A tryptophan on a target helix marked one end of this binding site, with leucines and a phenylalanine beside it and acidic side chains nearby. The target was a type II toxin-antitoxin system RelE/ParE family toxin from the Rhizobium/Agrobacterium group, and the binder was a 67-residue minibinder. All structures and binding outcomes here were predicted by computer, not measured.

Target sequence: MGKTADLPAKSTGNPSSTICAAAFKPVGEYRLRPAAEQDLREIWAYGTQRWSHEQAERYLNLLFDKFEEIAAFPDSGEDVSWIKRDYRRRRVGVHMIFYRKLDLAIIDIIRVLHERMDVERQLD

Starting binder: MTFYELGKEVAKLSPEQREQFAEYARKLSPELYERLLRGEASPNGPSVAEIQFRSRLANALRRIKAQ

Here is the predicted structure of the unmutated complex.
């Protein structure tokens, strides 16, 4: 069921900019550290070797969808401050996503590690 | 949501929603968005960056359609 956004006026001209703002207002965003990007490339390479490209792509999409969910609900992950201050983690499949809040609206995705890896040696 | 399904859902948007979607897509990556619009397929499959881009667009589409 589709629903038009509520229409309080925006100060620019024609249609209510609040419709635009509500539809595209900044929700929490995420950014990937270079190490997390490399983790994803390795997961992709493994997945395409072991499964089809379609299955590997589906798994990466689960990870990316989780990043969006984390950005929307940053306090939902498990607090792992004993590993490093302000770090949190969330599981997807056999991987753990390590992240922290970088700013009021930005989540920093630090690593995406297989659950059996030695976490303390992998995190900085 | 597949790439094909994303295109079909974008076509159902109102003109205002489509403009908002396009502006978001260009801000994320003008290069990847132009490739998406041309329908170019890589013989080696998509890169991780391309998969991420499509995932972000699918999520933006869901938000537009939800309320």
């Amino acid at each position: 069921m589709g629903k038009t956004a509520d229409l309080p006026a925006k100060s620019t001209g024609n249609p209510s900019s609040t419709i635009c703002a509500a539809a595209f207002k900044p929700v929490g965003e995420y950014r990937l550290r270079p190490a997390a990007e490399q983790d994803l490339r390795e997961i992709w390479a493994y997945g395409t070797q072991r499964w089809s490209h379609e299955q590997a792509e589906r798994y990466l999409n689960l990870l990316f969808d989780k990043f969006e969910e984390i950005a929307a609900f940053p306090d939902s992950g498990e607090d792992v401050s004993w590993i490093k201050r302000d770090y949190r983690r969330r599981r997807v499949g056999v991987h753990m996503i390590f992240y922290r809040k970088l700013d009021l609206a930005i989540i920093d995705i630090i690593r995406v590690l297989h659950e059996r890896m030695d976490v303390e040696r992998q995190l900085d | 949501m597949t790439f094909y399904e994303l295109g079909k859902e974008v076509a159902k948007l109102s003109p205002e929603q489509r403009e908002q979607f396009a502006e978001y897509a260009r801000k994320l990556s003008p290069e990847l968005y132009e490739r998406l619009l041309r329908g170019e397929a890589s013989p080696n499959g998509p890169s991780v960056a391309e998969i991420q881009f499509r995932s972000r667009l699918a999520n933006a589409l869901r938000r537009i359609k939800a309320q």

The binder's helix 4 supplied most of the starting interface. Its Val48 and Ile51 lay against target Trp44 and its neighbors, while its Gln52 and Arg56 hydrogen-bonded to target Tyr30. From helix 2, binder Gln20 and Tyr24 met Phe24 in a target loop. Each round mutated the best binder so far, called the reference, and was compared with it.

In round 1, Q52E+S55N+R56M ranked worse than the starting design. Binder Glu52 kept the hydrogen bond to target Tyr30, and binder Asn55 gained one to target Asp65. Methionine at 56, however, could not reproduce arginine's hydrogen bonds to Tyr30, and the binder shifted away from target Leu60. These losses may have outweighed the gain.

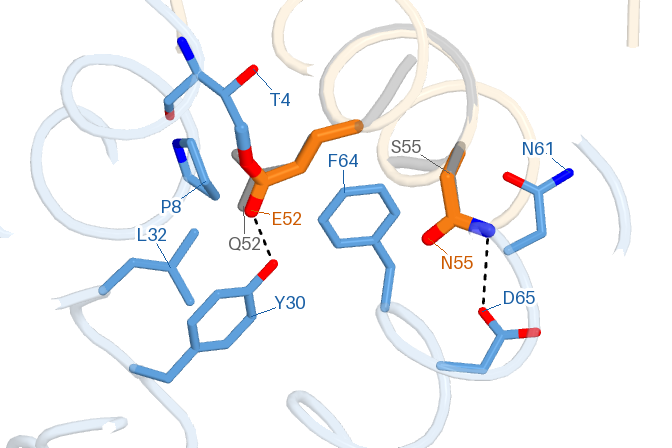
Q52E and S55N near target Tyr30, Phe64 and Asp65, with the old binder laid onto the new pose, old side chains gray, new ones orange and target residues blue. These views use one predicted model apiece and draw its polar contacts as dashes; the text counts only contacts that most of the models share.

V48A+R56M+N59Y, in round 2, was predicted to weaken binding greatly. No reliable pose emerged. Alanine would fill less of the space between target Leu40, Arg41, Trp44 and Leu60, and methionine would again forfeit hydrogen bonds, but the effects could not be separated.

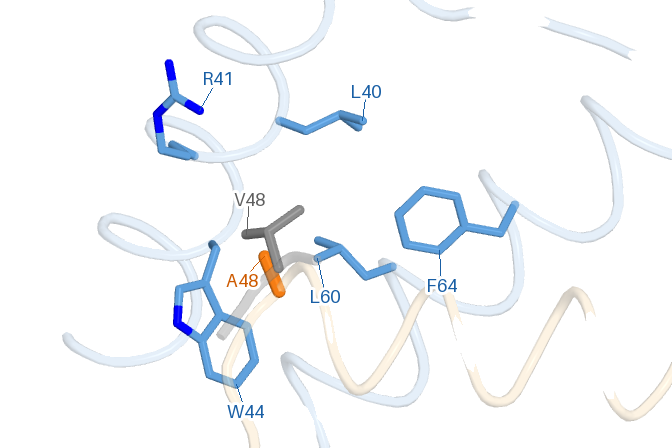
V48A, laid onto the earlier design's pose, among target Leu40, Arg41, Trp44 and Leu60.

Round 3 brought V10L+S55H+I64L, which outperformed the reference in silico. Where binder Ser55 had touched only target Phe64, histidine also reached Asn61 and hydrogen-bonded to Asp65. A ring with polar nitrogens plausibly suited this border between aromatic and acidic surfaces. Binder Leu64 added contact with target Ala23, and binder Pro46 gained a backbone hydrogen bond to target Trp44, while Leu10 in binder helix 1 stayed off the interface. All three mutations were carried forward.

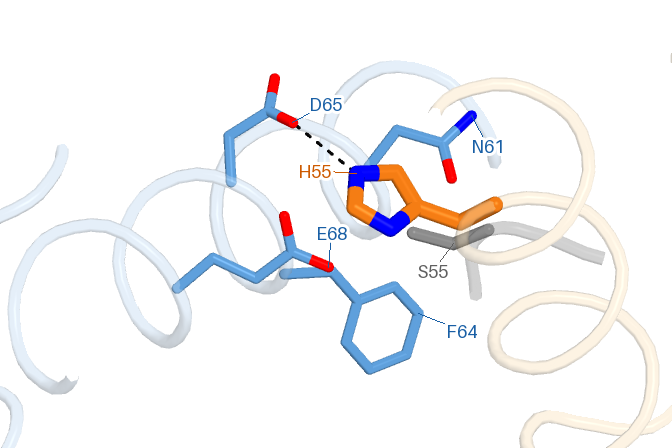
S55H beside target Asn61, Phe64, Asp65 and Glu68.

In round 4, E16I+Y24H+I51H was expected to reduce affinity. Binder position 16 had no steady contact, and His24 still met the target loop. Binder His51 lost target Glu57, and in the shifted pose binder Val48 and Pro46 lost interactions with target Trp44. A polar ring may have fitted this largely hydrophobic patch poorly.

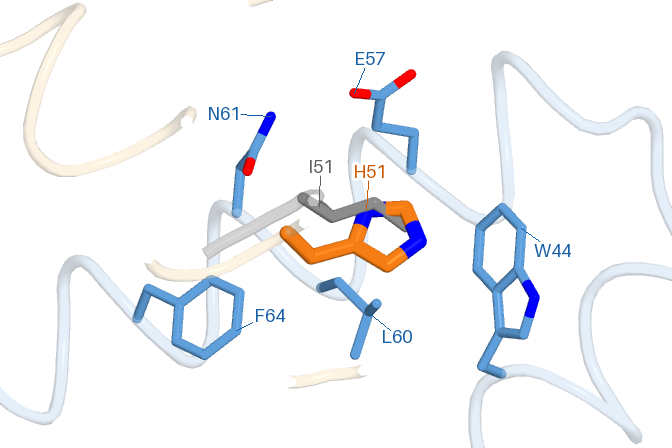
I51H with target Trp44, Glu57, Leu60 and Phe64.

E16M+P46M ranked far worse in round 5 and gave no dependable pose. Pro46, in the binder loop before helix 4, had rested against target Trp44. Proline restricts its backbone, so a flexible replacement may have loosened that loop.

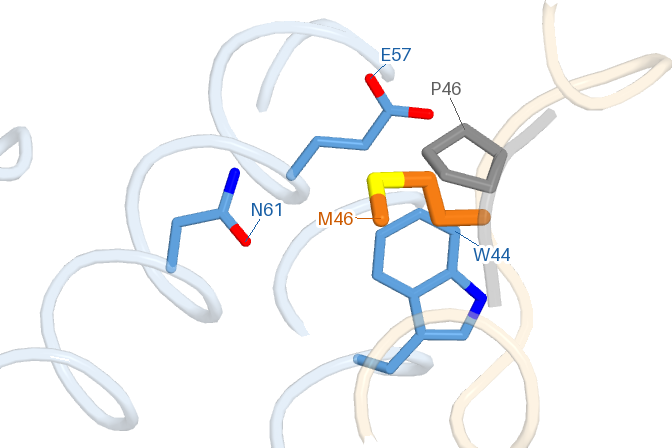
P46M near target Trp44, Glu57 and Asn61.

Round 6 combined A49S+Q52F+H55S and was predicted to destabilize the complex severely. The binder could not be placed with confidence. Its Ala49 had made no steady contact, so likelier causes were the removal of the side chains that bonded to target Tyr30 and Asp65.

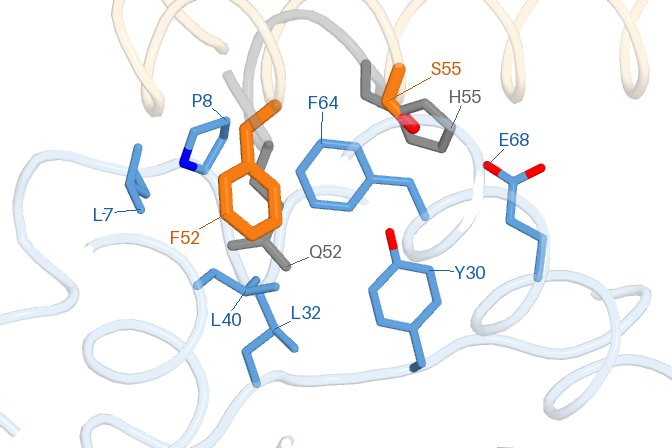
Q52F and H55S with target Tyr30, Leu32, Phe64 and Glu68.

With V48W+R56E, round 7 underperformed by a wide margin in silico, leaving the pose uncertain. Tryptophan may have been too bulky for valine's place beside target Trp44. Glutamate at binder position 56 would also have brought a negative charge near target Glu68.

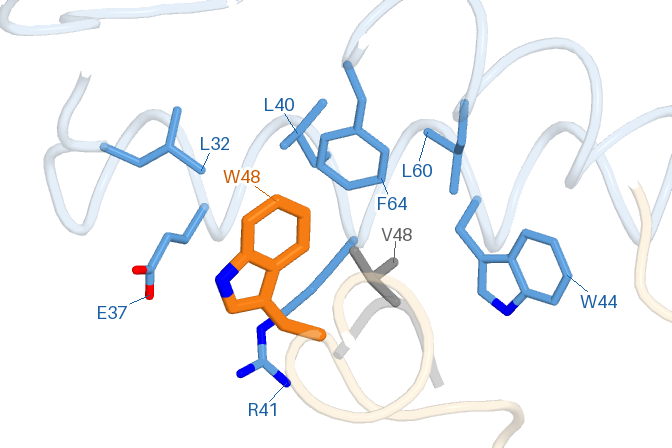
V48W among target Leu40, Arg41, Trp44 and Leu60.

In round 8, E16S+P46W was expected to reduce affinity sharply. No trustworthy structure showed the new contacts. An aromatic ring offered more surface to target Trp44 than binder Pro46 had, but the result again suggested that loop geometry mattered more.

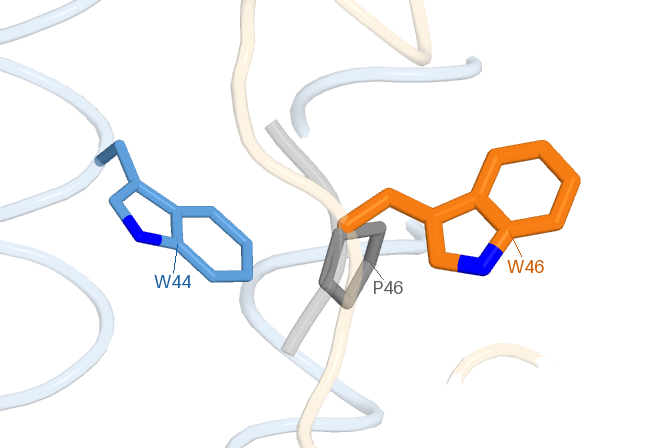
P46W beside target Trp44.

E16W+E23F+Q52A, in round 9, ranked far below the reference. Neither new aromatic residue on binder helix 2 engaged the target steadily. Binder Ala52 still touched target Phe64 but could not hydrogen-bond to Tyr30, and the pose moved. Together with round 6, this pointed to a need for a polar group at 52.

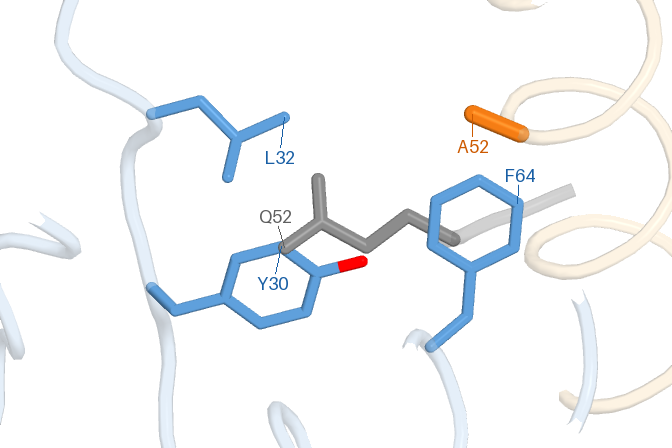
Q52A with target Tyr30, Leu32 and Phe64.

Round 10, E23R+Q67N, left predicted binding about the same, and the reference stayed. Binder position 23 lacked a steady partner with either charge. The binder's terminal residue merely traded a glancing contact with target Ala22 and Ala23 for one with Ile19.

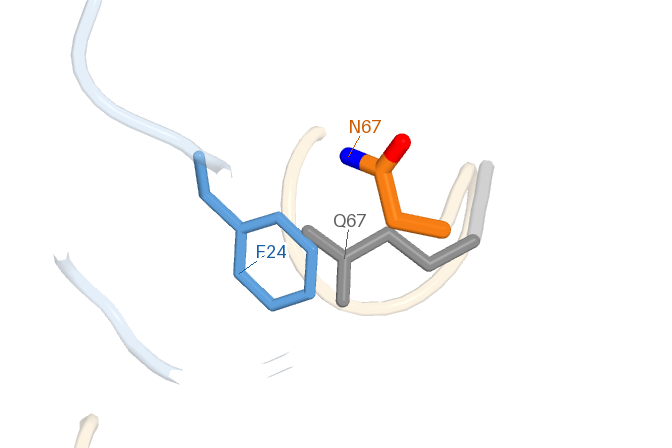
Q67N and target Phe24, with the old binder laid onto the new pose.

F21M+V48W+R56V was predicted to weaken binding greatly in round 11, with no convincing pose. Tryptophan at 48 may again have crowded the site. The other mutations replaced binder Phe21, which had leaned on target Phe24, and binder Arg56, which had grazed target Tyr30 and Glu68.

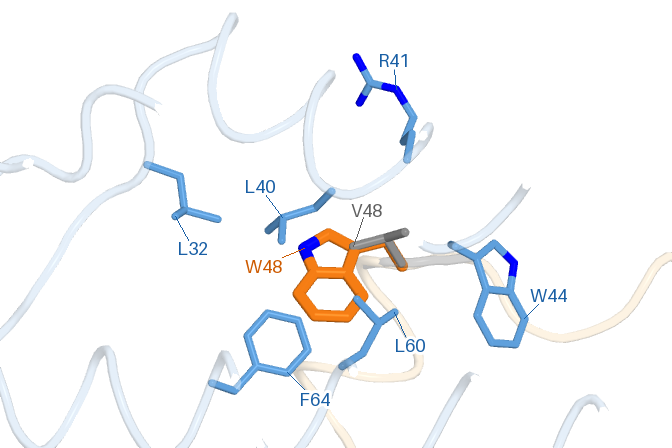
V48W, laid onto the earlier design's pose, near target Leu40, Arg41, Trp44 and Leu60.

In round 12, Q20K+H55R+L64M ranked far worse. Binder Arg55 formed salt bridges with target Asp65 and Glu68 and hydrogen-bonded to Asn61. Yet binder positions 20 and 64 both let go of the target loop around Phe24, and binder Pro46 lost its bond to target Trp44. Attractive local charge pairs apparently could not make up for losses elsewhere.

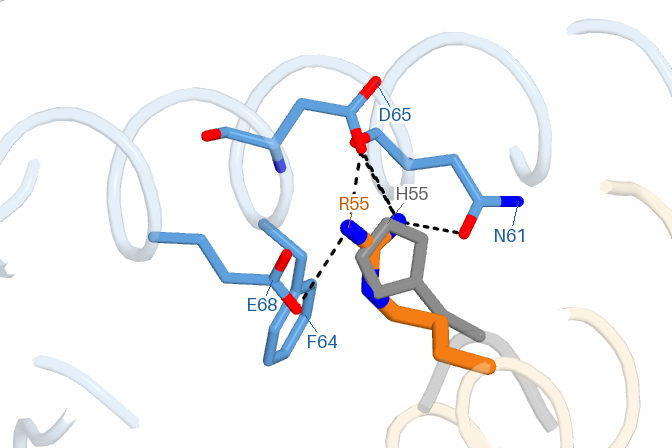
H55R with target Asn61, Phe64, Asp65 and Glu68.

M1Y+P46A, in round 13, underperformed heavily in silico and yielded no reliable pose. The binder's first residue had been off the interface, which made the loss of Pro46 beside target Trp44 the likelier cause. Small, flexible and aromatic replacements had now fared alike, although none was tested alone.

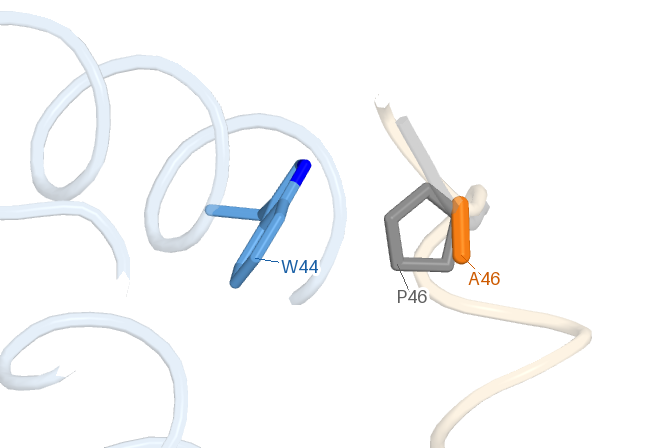
P46A next to target Trp44.

Round 14 introduced E16L+Q52E, which was expected to enhance affinity. Binder Glu52 kept the hydrogen bond to target Tyr30 and added packing against it, while binder Leu16 made no steady contact. Binder Arg56 gained a salt bridge to target Glu68, binder Asn59 bonded to target Asp65, and binder Val48 recovered target Leu60, although Pro46 left the interface. Both mutations entered the reference. Q52E had also appeared in round 1, suggesting that its companions or the earlier background explained that setback.

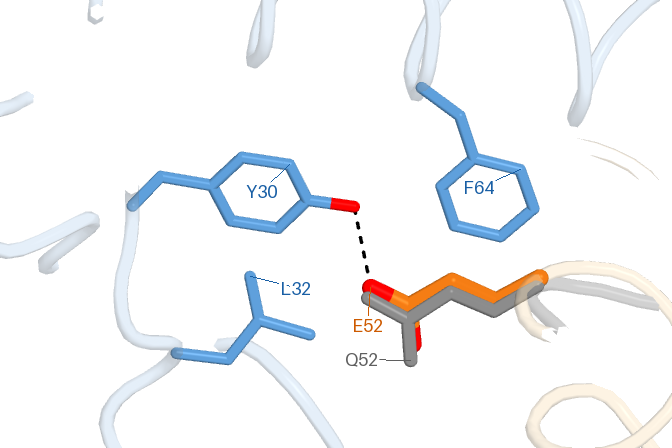
Q52E beside target Tyr30, Leu32 and Phe64.

In round 15, Q20E+Y24H+R54Q was predicted to destabilize the complex. Binder position 20 moved from target Phe24 to Cys20, binder His24 kept its contact, and position 54 had no steady partner before or after. The shifted binder regained the Pro46 contacts but lost the new links from its Arg56 and Asn59 to target Glu68 and Asp65, perhaps a poor exchange.

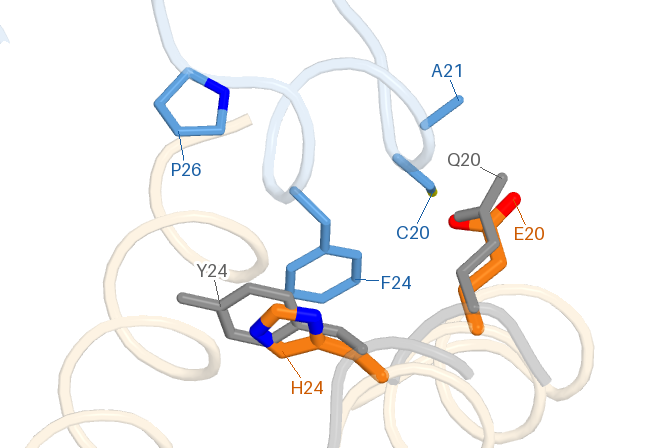
Q20E and Y24H near target Cys20, Ala21, Phe24 and Pro26.

K27R+L36M+E52H ranked about level with the reference in round 16 and was not kept. Binder His52 preserved the hydrogen bond and packing at target Tyr30, implying that a negative charge was not essential there. Binder Arg27 exchanged lysine's salt bridge with target Glu29 for a bond to the backbone of target Phe24. Met36, in binder helix 3, stayed clear of the target.

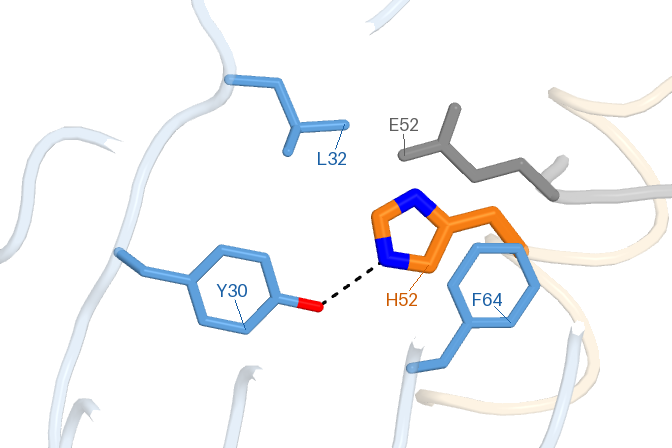
E52H with target Tyr30, Leu32 and Phe64.

Round 17, I51L+L61I, made little difference to expected affinity, so the reference stood. Binder Leu51 retained target Trp44, Glu57 and Phe64 while losing Leu60, and binder position 61 gave up only a faint touch on target Phe24. A similarly sized aliphatic residue seemed acceptable at 51.

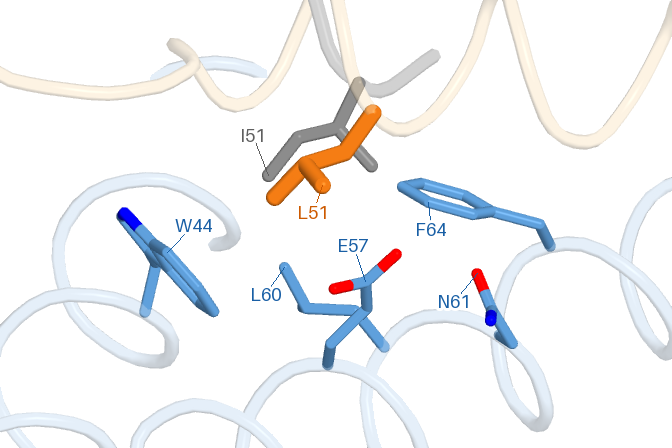
I51L among target Trp44, Glu57, Leu60 and Phe64.

T2S+I51A+L64I, in round 18, was predicted to weaken binding substantially. Binder Ala51 reached only target Phe64, losing Trp44, Glu57 and Leu60. Binder Ser2 had no steady contact and Ile64 still met the target loop, so an underfilled hydrophobic patch was the most plausible explanation.

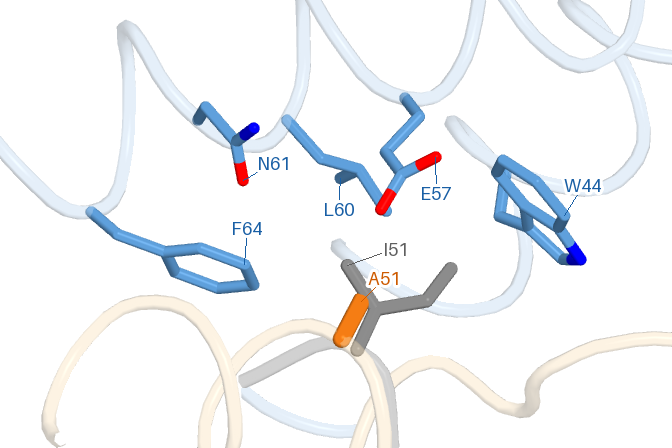
I51A with target Trp44, Glu57, Leu60 and Phe64.

In round 19, Q17K+Y24F+K27R was predicted to stabilize the complex. In a shifted pose, binder Phe24 packed against target Pro26 as well as target Phe24. Binder Arg27 kept the salt bridge to target Glu29 and also bonded to the backbone of target Phe24, a double role suited to its broad guanidinium group. Binder Lys17 had no steady contact. These helix 2 mutations were kept together, with their individual shares unresolved.

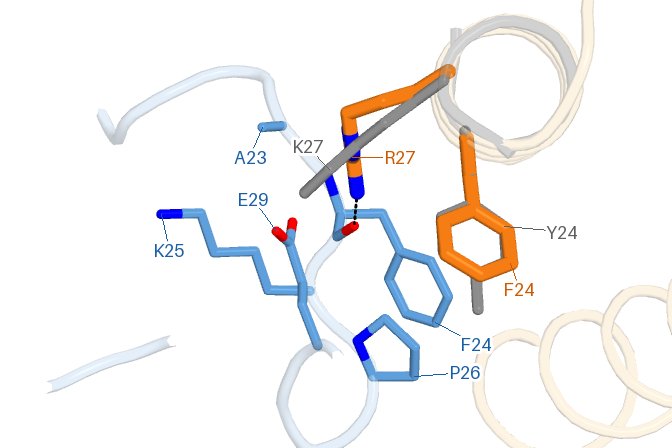
K27R and Y24F near target Phe24, Pro26 and Glu29, with the old binder laid onto the new pose.

The round 19 design was the best overall. It carried V10L+E16L+Q17K+Y24F+K27R+Q52E+S55H+I64L, ranked far better than the start and had a confidently predicted interface.

Final binder: MTFYELGKELAKLSPLKREQFAEFARRLSPELYERLLRGEASPNGPSVAEIEFRHRLANALRRLKAQ

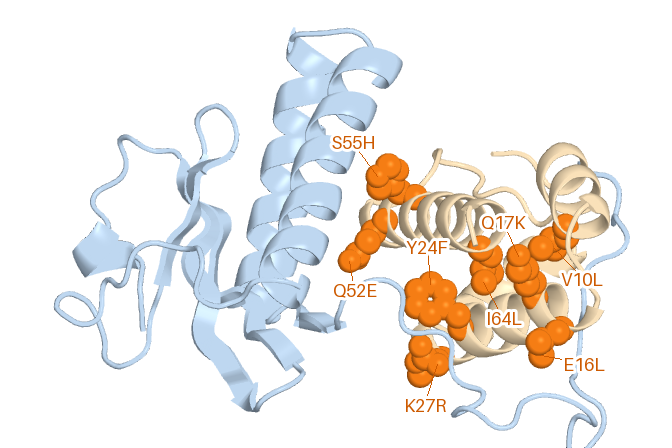
The whole final complex, with the target pale blue, the binder pale orange and side chains that differ from the start as orange spheres.

Because mutations always came in groups, the preferences at single positions remained inferences. The predictions favored medium-sized aliphatic side chains on binder helix 4, valine at 48 and isoleucine or leucine at 51, against the target patch around Trp44, Leu60 and Phe64. Next to them, they favored a hydrogen-bonding residue such as glutamate at 52 for target Tyr30, and binder His55, Arg56 and Asn59 facing target Asp65 and Glu68. The target stretch from Phe24 to Glu29 was best served by binder Phe24 and Arg27, supported by binder Leu64.

The predictions also favored keeping binder Pro46, possibly for loop shape, since its direct contact proved dispensable. The binder changes to avoid were alanine or tryptophan at 48, alanine or histidine at 51, nonpolar residues at 52, replacement of Arg56, and new salt bridges that came at the expense of contact with the target loop.